# Mutational analysis of a minibinder against NrdR

The target is the bacterial transcriptional repressor NrdR.

Target sequence: MNCPVVKKDGRREPFDRGKILAGLKKACEKRPVSMERLEEVVGEIEASLQDRTEKEIPSSEVGEAIMRKLHDLDPVAYVRFASVYREFKDVNQFMDELKGFLTEKKKE

Starting binder sequence: NKKKKKKKKKKKKKKILLSLLSEVFQDKLKIRERRKEADEDDADDVDEIEKQMEFADERFTKLLEALIKVKKEQ

Structure prediction before any mutation:
Amino acid sequence: MNCPVVKKDGRREPFDRGKILAGLKKACEKRPVSMERLEEVVGEIEASLQDRTEKEIPSSEVGEAIMRKLHDLDPVAYVRFASVYREFKDVNQFMDELKGFLTEKKKE
Amino acid sequence: NKKKKKKKKKKKKKKILLSLLSEVFQDKLKIRERRKEADEDDADDVDEIEKQMEFADERFTKLLEALIKVKKEQ
């Protein structure tokens, strides 16, 4: 993955799959999710971001991709990741997102 | 009335779990700030802060498990 990641403040960082994997490992700590599955998920995230024709990736899009994968993998890991990744400074913002997650219905 | 009472009990349990989770999340935010401000040369203080974060994270995770279990039982 050669596209830079653009942070919220406008800074650019190289795409780092190692950071993605470390975040997934932390979120899935003590969860029934294998290391093999986490490696697959990182590869799937990279592939989904490469399908874009954009030259740069907003950091929020990387986080969204991770959360989409965690949503289907393990709901506890999903919420743990969101709580760390977004670095909420307002408890109410976190609780609002959690409540929204808990009331979701999957389409089939 | 049995179904109505059971539904009210689950709503009350969910509300309690959300309140506890909010408190633990606030604790995690405070511990996170303390870690940022810690003197890296004070190994005992750093170790204590990291142990507090581990404890808070474990409690946070267990509350999430309980809350998600309540949702699945509906």

All structures and binding effects described here are computational predictions, not measurements.

## 1. Variant p.Ala43Thr

Binder Ala43, in helix 2, has no stable contact with the target. Introducing p.Ala43Thr leaves predicted affinity about the same. Threonine makes no lasting contact either, and the starting design remains the running best.

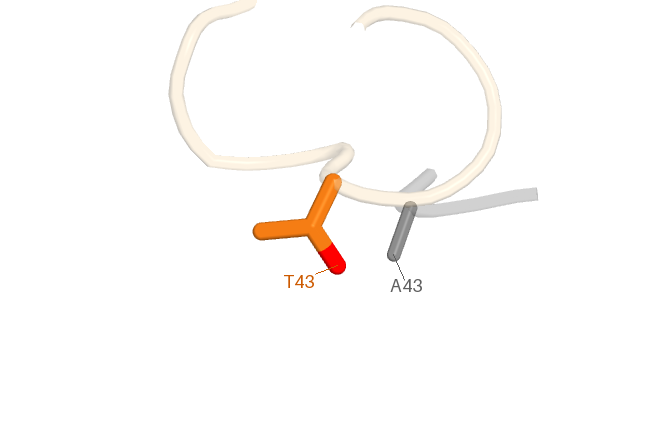
Close-up of p.Ala43Thr, with the old side chain gray and the new one orange; target residues, otherwise blue, are too distant to appear. Here and below, any dashes link polar atoms that lie close in one sampled model; the text follows the consensus of the predictions, so the two can differ.

## 2. Variant p.Phe25Ile, p.Arg32Leu

In binder helix 1, Phe25 packs against target Ser83, Phe88, Val91 and Phe94, while Arg32 grazes Ser83 and Val84. As far as predicted binding goes, this pair is highly detrimental. No reliable binding arrangement emerges. Isoleucine may be too short to replace the ring in this aromatic patch, although p.Arg32Leu could contribute.

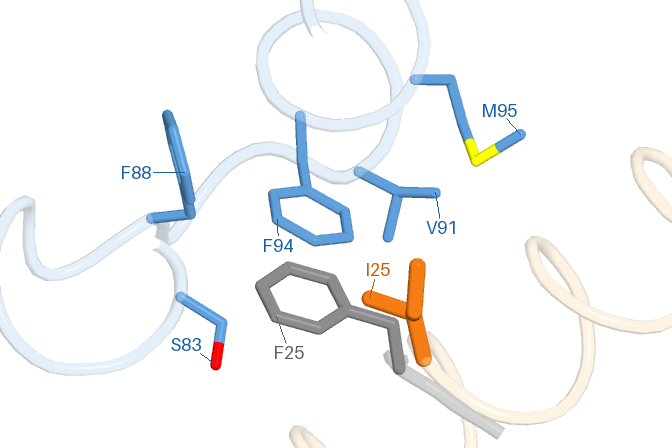
Close-up of p.Phe25Ile with target Ser83, Phe88, Val91, Phe94 and Met95.

## 3. Variant p.Leu18Ala, p.Leu29Tyr

In binder helix 1, Leu18 rests on target Met95 and Lys99, and Leu29 brushes Phe88, Lys89 and Val91. The predicted effect on binding is strongly unfavorable. The binder cannot be placed with confidence. Alanine removes nonpolar surface and tyrosine may crowd the interface edge; either could be responsible.

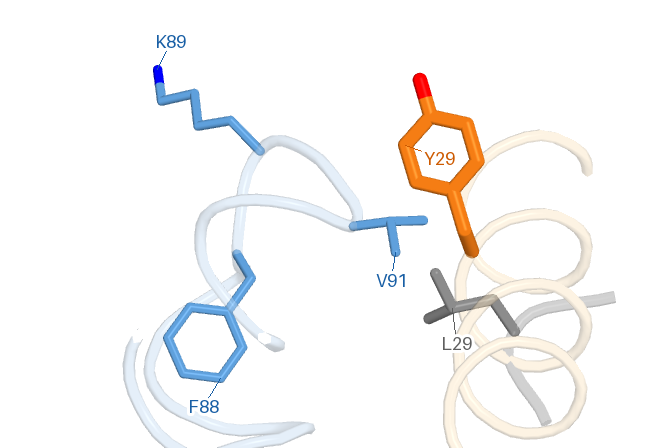
Close-up of p.Leu29Tyr with target Phe88, Lys89 and Val91.

## 4. Variant p.Asp45Glu

Binder Asp45, in helix 2, makes no persistent target contact. Once p.Asp45Glu is introduced, the binder is predicted to be neither appreciably tighter nor weaker. Glutamate keeps the charge and also stays clear of the target. The running best is unchanged.

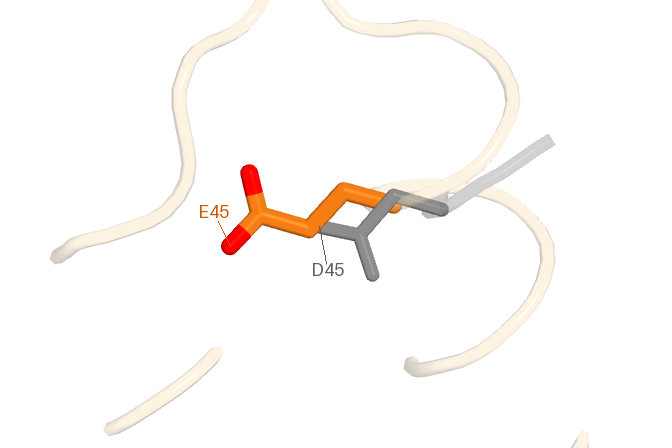
Close-up of p.Asp45Glu, with no target residue near enough to draw.

## 5. Variant p.Gln26Lys, p.Lys28Gln, p.Val46Leu, p.Ile68Phe

Binder Gln26 in helix 1 touches target Val91, and Ile68 in helix 2 touches Pro75 and Val76. Binder Lys28 and Val46 have no steady partners. Judged against the running best, this variant's predicted hold is firmer, and all four mutations are carried forward.

Phe68 keeps the isoleucine's contacts and also reaches target Val79, Phe101 and Leu102. Binder Lys26 still meets Val91, while Gln28 and Leu46 remain unengaged. Elsewhere, binder Arg32 gains a hydrogen bond to the target's Ser83 backbone and packs on Val84, and binder Leu67 reaches Leu98. Fuller occupation of a hydrophobic pocket by Phe68 is a plausible explanation, but no mutation is isolated here.

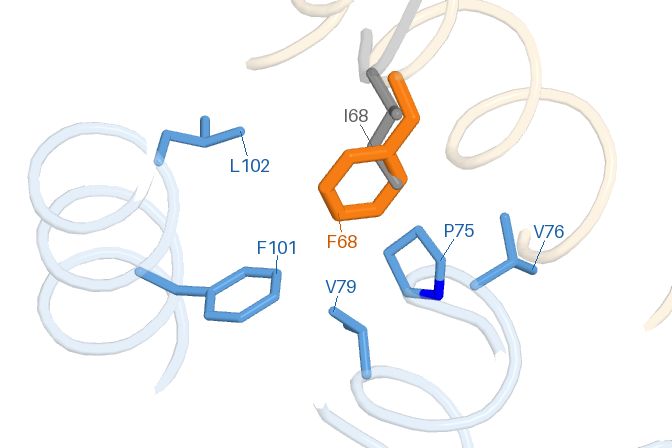
Close-up of p.Ile68Phe with target Pro75, Val76, Val79, Phe101 and Leu102.

## 6. Variant p.Phe25Trp, p.Lys71Tyr

Binder Phe25 occupies the target's Phe88–Phe94 patch. Binder Lys71, late in helix 2, lies against Leu102 and Lys105 and hydrogen-bonds to the Leu102 backbone. In this binder, the pair reduces predicted binding.

Trp25 trades target Ser83 for Asp90, and Tyr71 retains only the Leu102 packing. The binder shifts: its Leu21, Val24 and Gln28 engage, while Leu18, Ser22 and Lys26 lose their hold on target Met95 and Val91. The larger indole may displace helix 1.

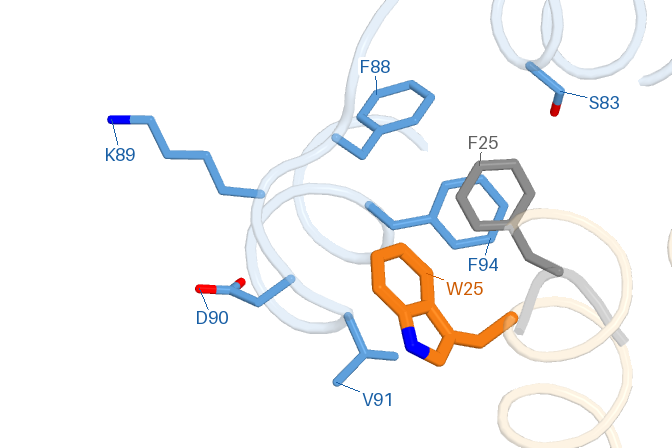
Close-up of p.Phe25Trp with target Ser83, Phe88, Lys89, Asp90, Val91 and Phe94.

## 7. Variant p.Lys26Phe, p.Gln74Asp

Binder Lys26 contacts target Val91, and the terminal Gln74 skims Lys106. Introducing these mutations lowers predicted affinity. Both replacements keep the same partners, and binder Leu29, Ala43 and Asp44 gain contacts with target Val91, Glu87 and Lys8, respectively. The contacts do not explain the decline.

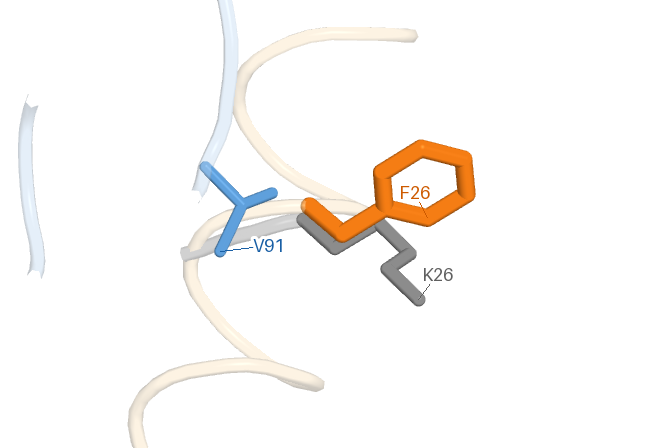
Close-up of p.Lys26Phe with target Val91.

## 8. Variant p.Phe25Tyr, p.Leu64Asn

Binder Phe25 sits against target Phe88 and Phe94, and Leu64, in helix 2, against Val76 and Val79. For predicted binding, the combination is severely detrimental. The binder docks differently, with Tyr25 on target Asp90 and Asn64 hydrogen-bonded to Arg31. Both mutations add polar groups that are probably costly to bury in these nonpolar sites.

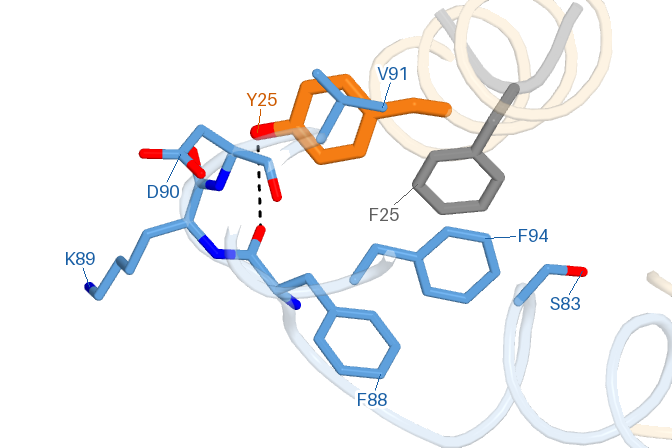
Close-up of p.Phe25Tyr with target Ser83, Phe88, Lys89, Asp90, Val91 and Phe94.

## 9. Variant p.Arg32Met, p.Leu67Met

Binder Arg32 bonds to the target's Ser83 backbone and leans on Val84; Leu67, in helix 2, contacts Leu98 and Leu102. The computed effect on binding is unfavorable.

Met32 cannot donate that hydrogen bond and makes only glancing contact, while Met67 keeps just Leu102. The salt bridge from binder Asp57 to target Arg80 also disappears. New interactions, including a bridge from binder Lys36 to target Glu87, apparently fail to compensate.

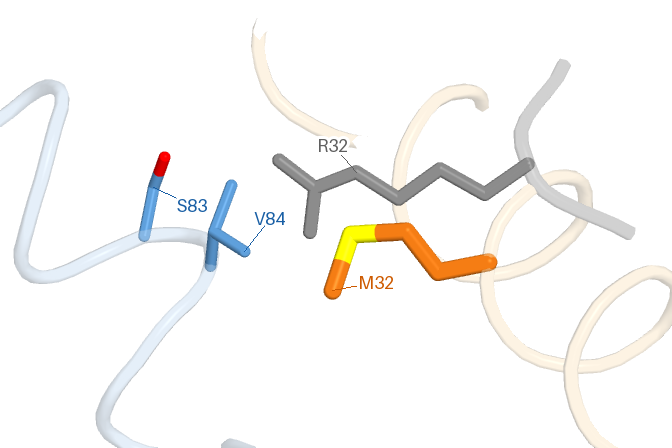
Close-up of p.Arg32Met with target Ser83 and Val84.

## 10. Variant p.Lys71Leu

Binder Lys71 packs against target Leu102 and Lys105 and donates a hydrogen bond to the Leu102 backbone. With p.Lys71Leu, the design becomes a tighter binder in the prediction and is the new running best.

Leu71 keeps the Leu102 packing without the hydrogen bond, and binder Leu67 loses target Leu98. The gain therefore does not come from added contacts. Leucine may suit its nonpolar partner better, and it removes a positive charge near target Lys105 and Lys106.

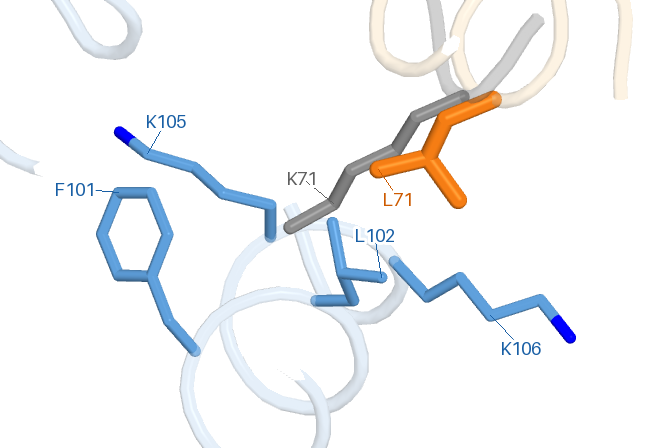
Close-up of p.Lys71Leu with target Phe101, Leu102, Lys105 and Lys106.

## 11. Variant p.Leu18Ile, p.Leu71Val

Binder Leu18 contacts target Met95, and Leu71 contacts Leu102. Relative to the running best, the modelled hold is looser. Ile18 still meets Met95, but Val71 scarcely reaches Leu102 and Lys106, and binder Phe60 loses target Val79. Valine may be too short, and both β-branched replacements favor helices less than leucine does.

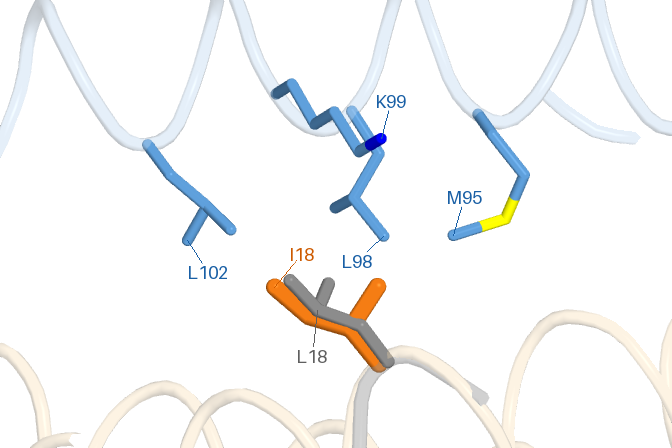
Close-up of p.Leu18Ile with target Met95, Leu98, Lys99 and Leu102.

## 12. Variant p.Leu21Ile, p.Phe60Tyr, p.Leu64Phe, p.Phe68Trp

Binder Leu21, in helix 1, lightly touches target Leu98. Along helix 2, Phe60 contacts target Val79, Arg80, Ser83 and Phe94, Leu64 covers Val76 and Val79, and Phe68 fills the pocket beside Phe101. Together, the mutations sharply reduce predicted binding. No dependable complex is obtained. Enlarging neighboring core side chains at once probably overfills the interface.

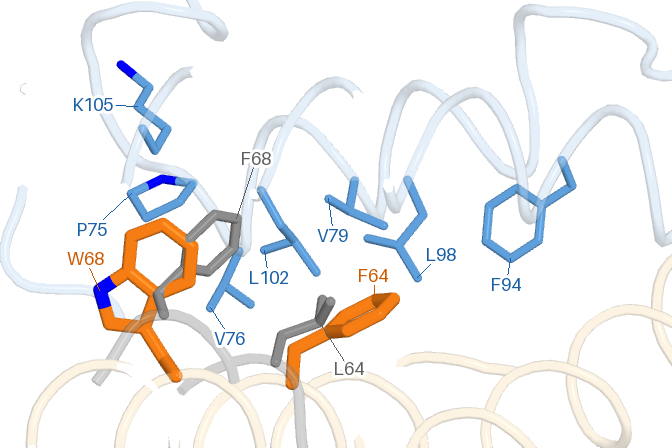
Close-up of p.Phe68Trp and p.Leu64Phe with target Pro75, Val76, Val79, Phe94, Leu98, Leu102 and Lys105.

## 13. Variant p.Leu18Arg, p.Leu21Phe, p.Ser22Asp, p.Leu64Phe

Binder Leu18 and Ser22 lie against target Met95, Leu21 grazes Leu98, and Leu64 rests on Val76 and Val79. Introducing this set greatly lowers predicted affinity. The docking is again uncertain. Charges beside Met95 and extra bulk in the core are both plausible causes.

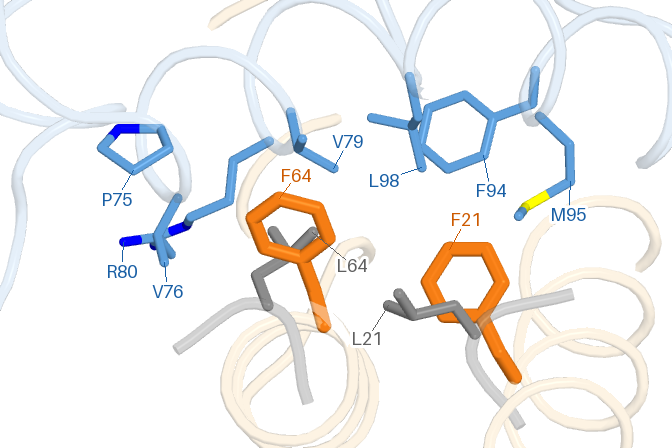
Close-up of p.Leu64Phe and p.Leu21Phe with target Pro75, Val76, Val79, Arg80, Phe94, Met95 and Leu98.

## 14. Variant p.Phe60Ser, p.Leu71Met

Binder Phe60 spans target Val79, Arg80, Ser83 and Phe94, while Leu71 meets Leu102. In terms of predicted binding, the pair is very detrimental.

Met71 preserves the Leu102 contact, but Ser60 has no stable partner. The binder shifts, gaining contacts around its residues 43–47 while its Asp57 parts from target Arg80 and its Phe25 from Ser83. The space vacated by the Phe60 ring is the likelier cause.

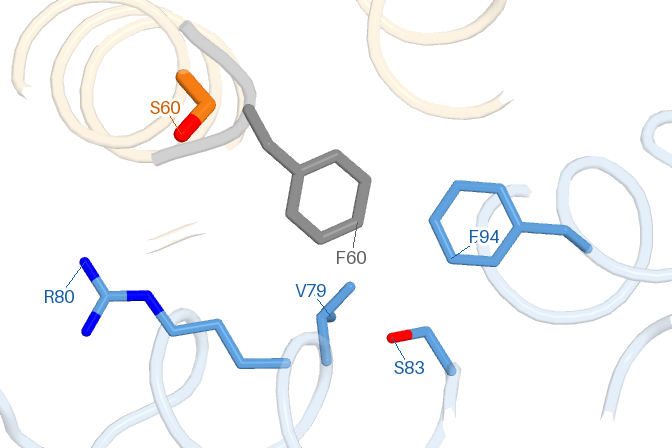
Close-up of p.Phe60Ser with target Val79, Arg80, Ser83 and Phe94.

## 15. Variant p.Phe25Gln, p.Glu37Ala, p.Gln52Ile, p.Leu71Val

Binder Phe25 packs into the target's Phe88–Phe94 patch and Leu71 against Leu102; Glu37 and Gln52 make no consistent contact. The predicted effect on binding is markedly unfavorable. No convincing arrangement is found. Polar glutamine is probably a poor substitute for the ring, and the shorter Val71 may add to the loss.

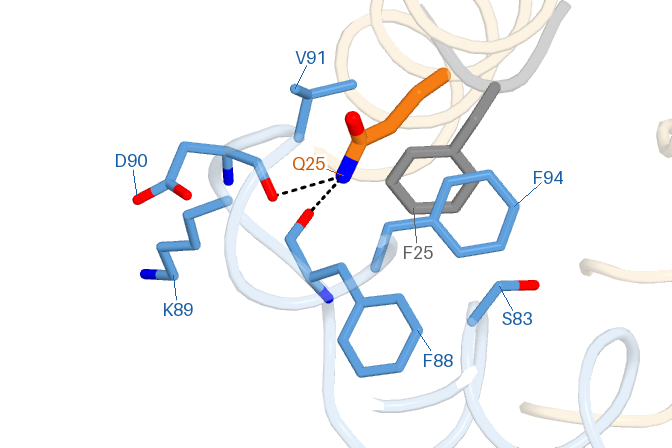
Close-up of p.Phe25Gln with target Ser83, Phe88, Lys89, Asp90, Val91 and Phe94.

## 16. Variant p.Phe68Ser

Binder Phe68 contacts target Pro75, Val76, Val79, Phe101 and Leu102. Once p.Phe68Ser is introduced, the binder is predicted to be far weaker.

Ser68 only brushes Pro75 and Val76. The binder moves, its residues 43–45 meet the target, and its Asp57 and Phe60 lose target Arg80 and Val79, respectively. This single mutation suggests that a large nonpolar side chain here anchors helix 2.

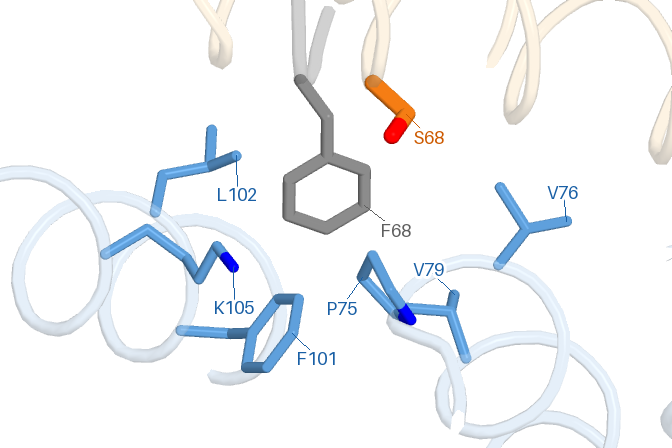
Close-up of p.Phe68Ser with target Pro75, Val76, Val79, Phe101, Leu102 and Lys105.

## 17. Variant p.Lys10Leu, p.Arg34Lys

Binder Lys10 and Arg34, both in helix 1, lack steady target contacts. Compared with the running best, the predicted hold is firmer, and both mutations are carried forward.

Neither new residue engages the target, but binder Lys14 no longer sits close to target Lys106. Reduced repulsion or a steadier helix may help, although the contacts offer little explanation.

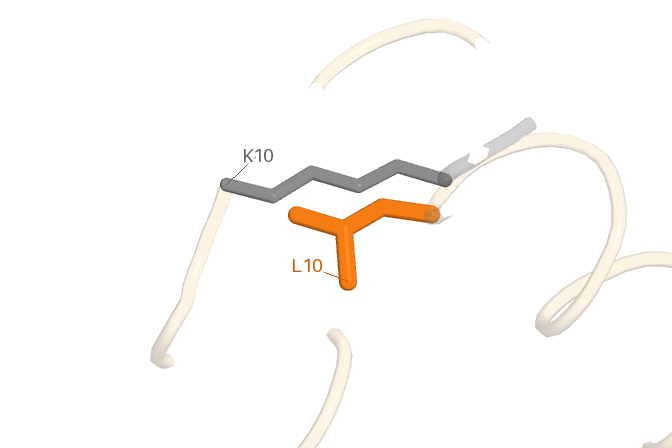
Close-up of p.Lys10Leu, with no target residue within drawing range.

## 18. Variant p.Lys7Arg, p.Lys9Arg

Binder Lys7 and Lys9, early in helix 1, have no lasting target partners. In this binder, the mutations reduce predicted binding. Neither arginine engages the target. Binder Leu29, Ala43 and Asp44 gain contacts, while Asp57 leaves both its salt-bridge partner, target Arg80, and the like-charged Glu29. The broken bridge may matter, but its link to such distant mutations is unclear.

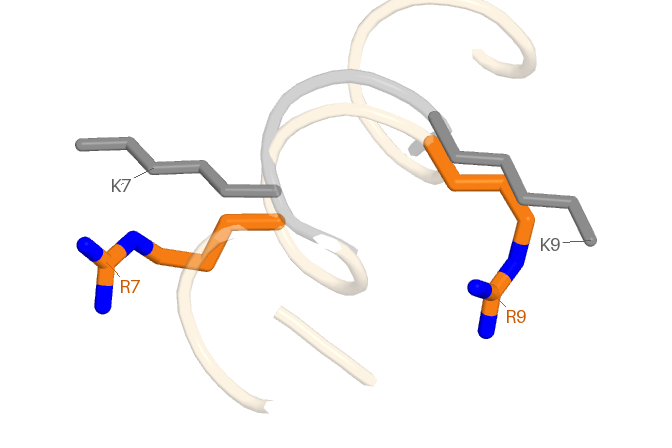
Close-up of p.Lys7Arg and p.Lys9Arg, with no target residue close enough to show.

## 19. Variant p.Glu58Asn, p.Leu64Ala

In binder helix 2, Glu58 has no stable contact, and Leu64 packs against target Val76 and Val79. Introducing the pair substantially lowers predicted affinity. Asn58 forms a hydrogen bond to target Lys30, but Ala64 reaches only Val76. The new bond probably cannot offset the gap in the hydrophobic core.

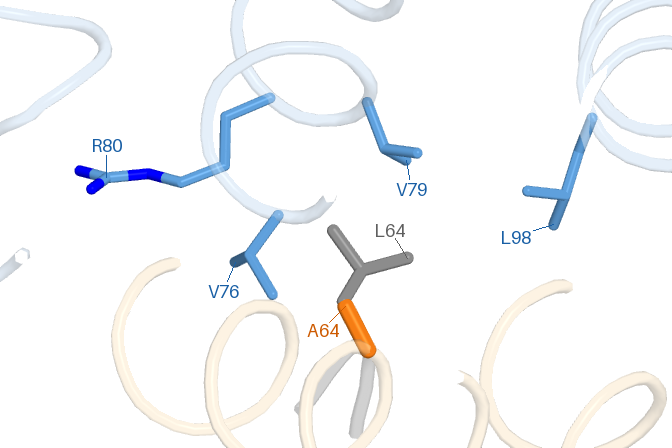
Close-up of p.Leu64Ala with target Val76, Val79, Arg80 and Leu98.

## Final design and target preferences

The overall best is variant 17, which carries p.Lys10Leu, p.Gln26Lys, p.Lys28Gln, p.Arg34Lys, p.Val46Leu, p.Ile68Phe and p.Lys71Leu. Its interface is modelled with confidence, and it is predicted to bind far better than the starting design.

Final binder sequence: NKKKKKKKKLKKKKKILLSLLSEVFKDQLKIREKRKEADEDDADDLDEIEKQMEFADERFTKLLEALFKVLKEQ

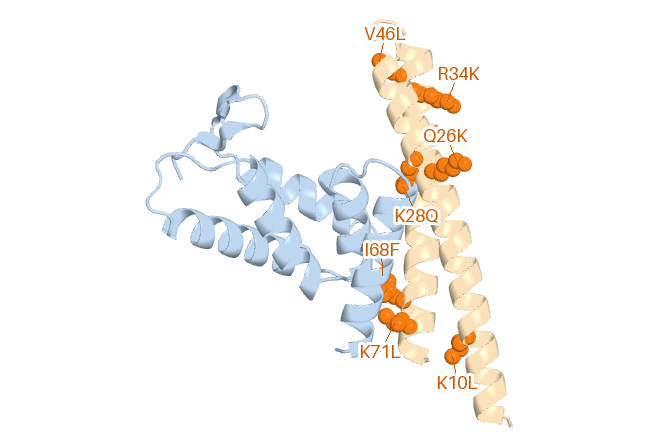
The final complex, with the target pale blue, the binder pale orange and side chains that differ from the start as orange spheres.

The predictions favor a closely fitted hydrophobic core on both binder helices. Helix 1 places Phe25 against target Phe88, Val91 and Phe94, with Leu18 and Ser22 on Met95. Helix 2 sets Phe60, Leu64 and Phe68 along the surface formed by target Pro75, Val76, Val79, Phe94, Phe101 and Leu102, with Leu67 alongside. At binder position 71, leucine is preferred to lysine, and in the final model it lies against target Lys105 and Lys106.

Around this core, the favored design keeps complementary polar groups. Binder Asp57 and Thr61 engage target Arg80, binder Glu65 pairs with target Arg31, and binder Arg32 bonds to the target's Ser83 backbone.

The predictions argue against smaller, more polar or bulkier residues at binder positions 25, 60, 64 and 68, although only p.Phe68Ser isolates such a loss. Added peripheral contacts do not appear to make up for a disrupted core.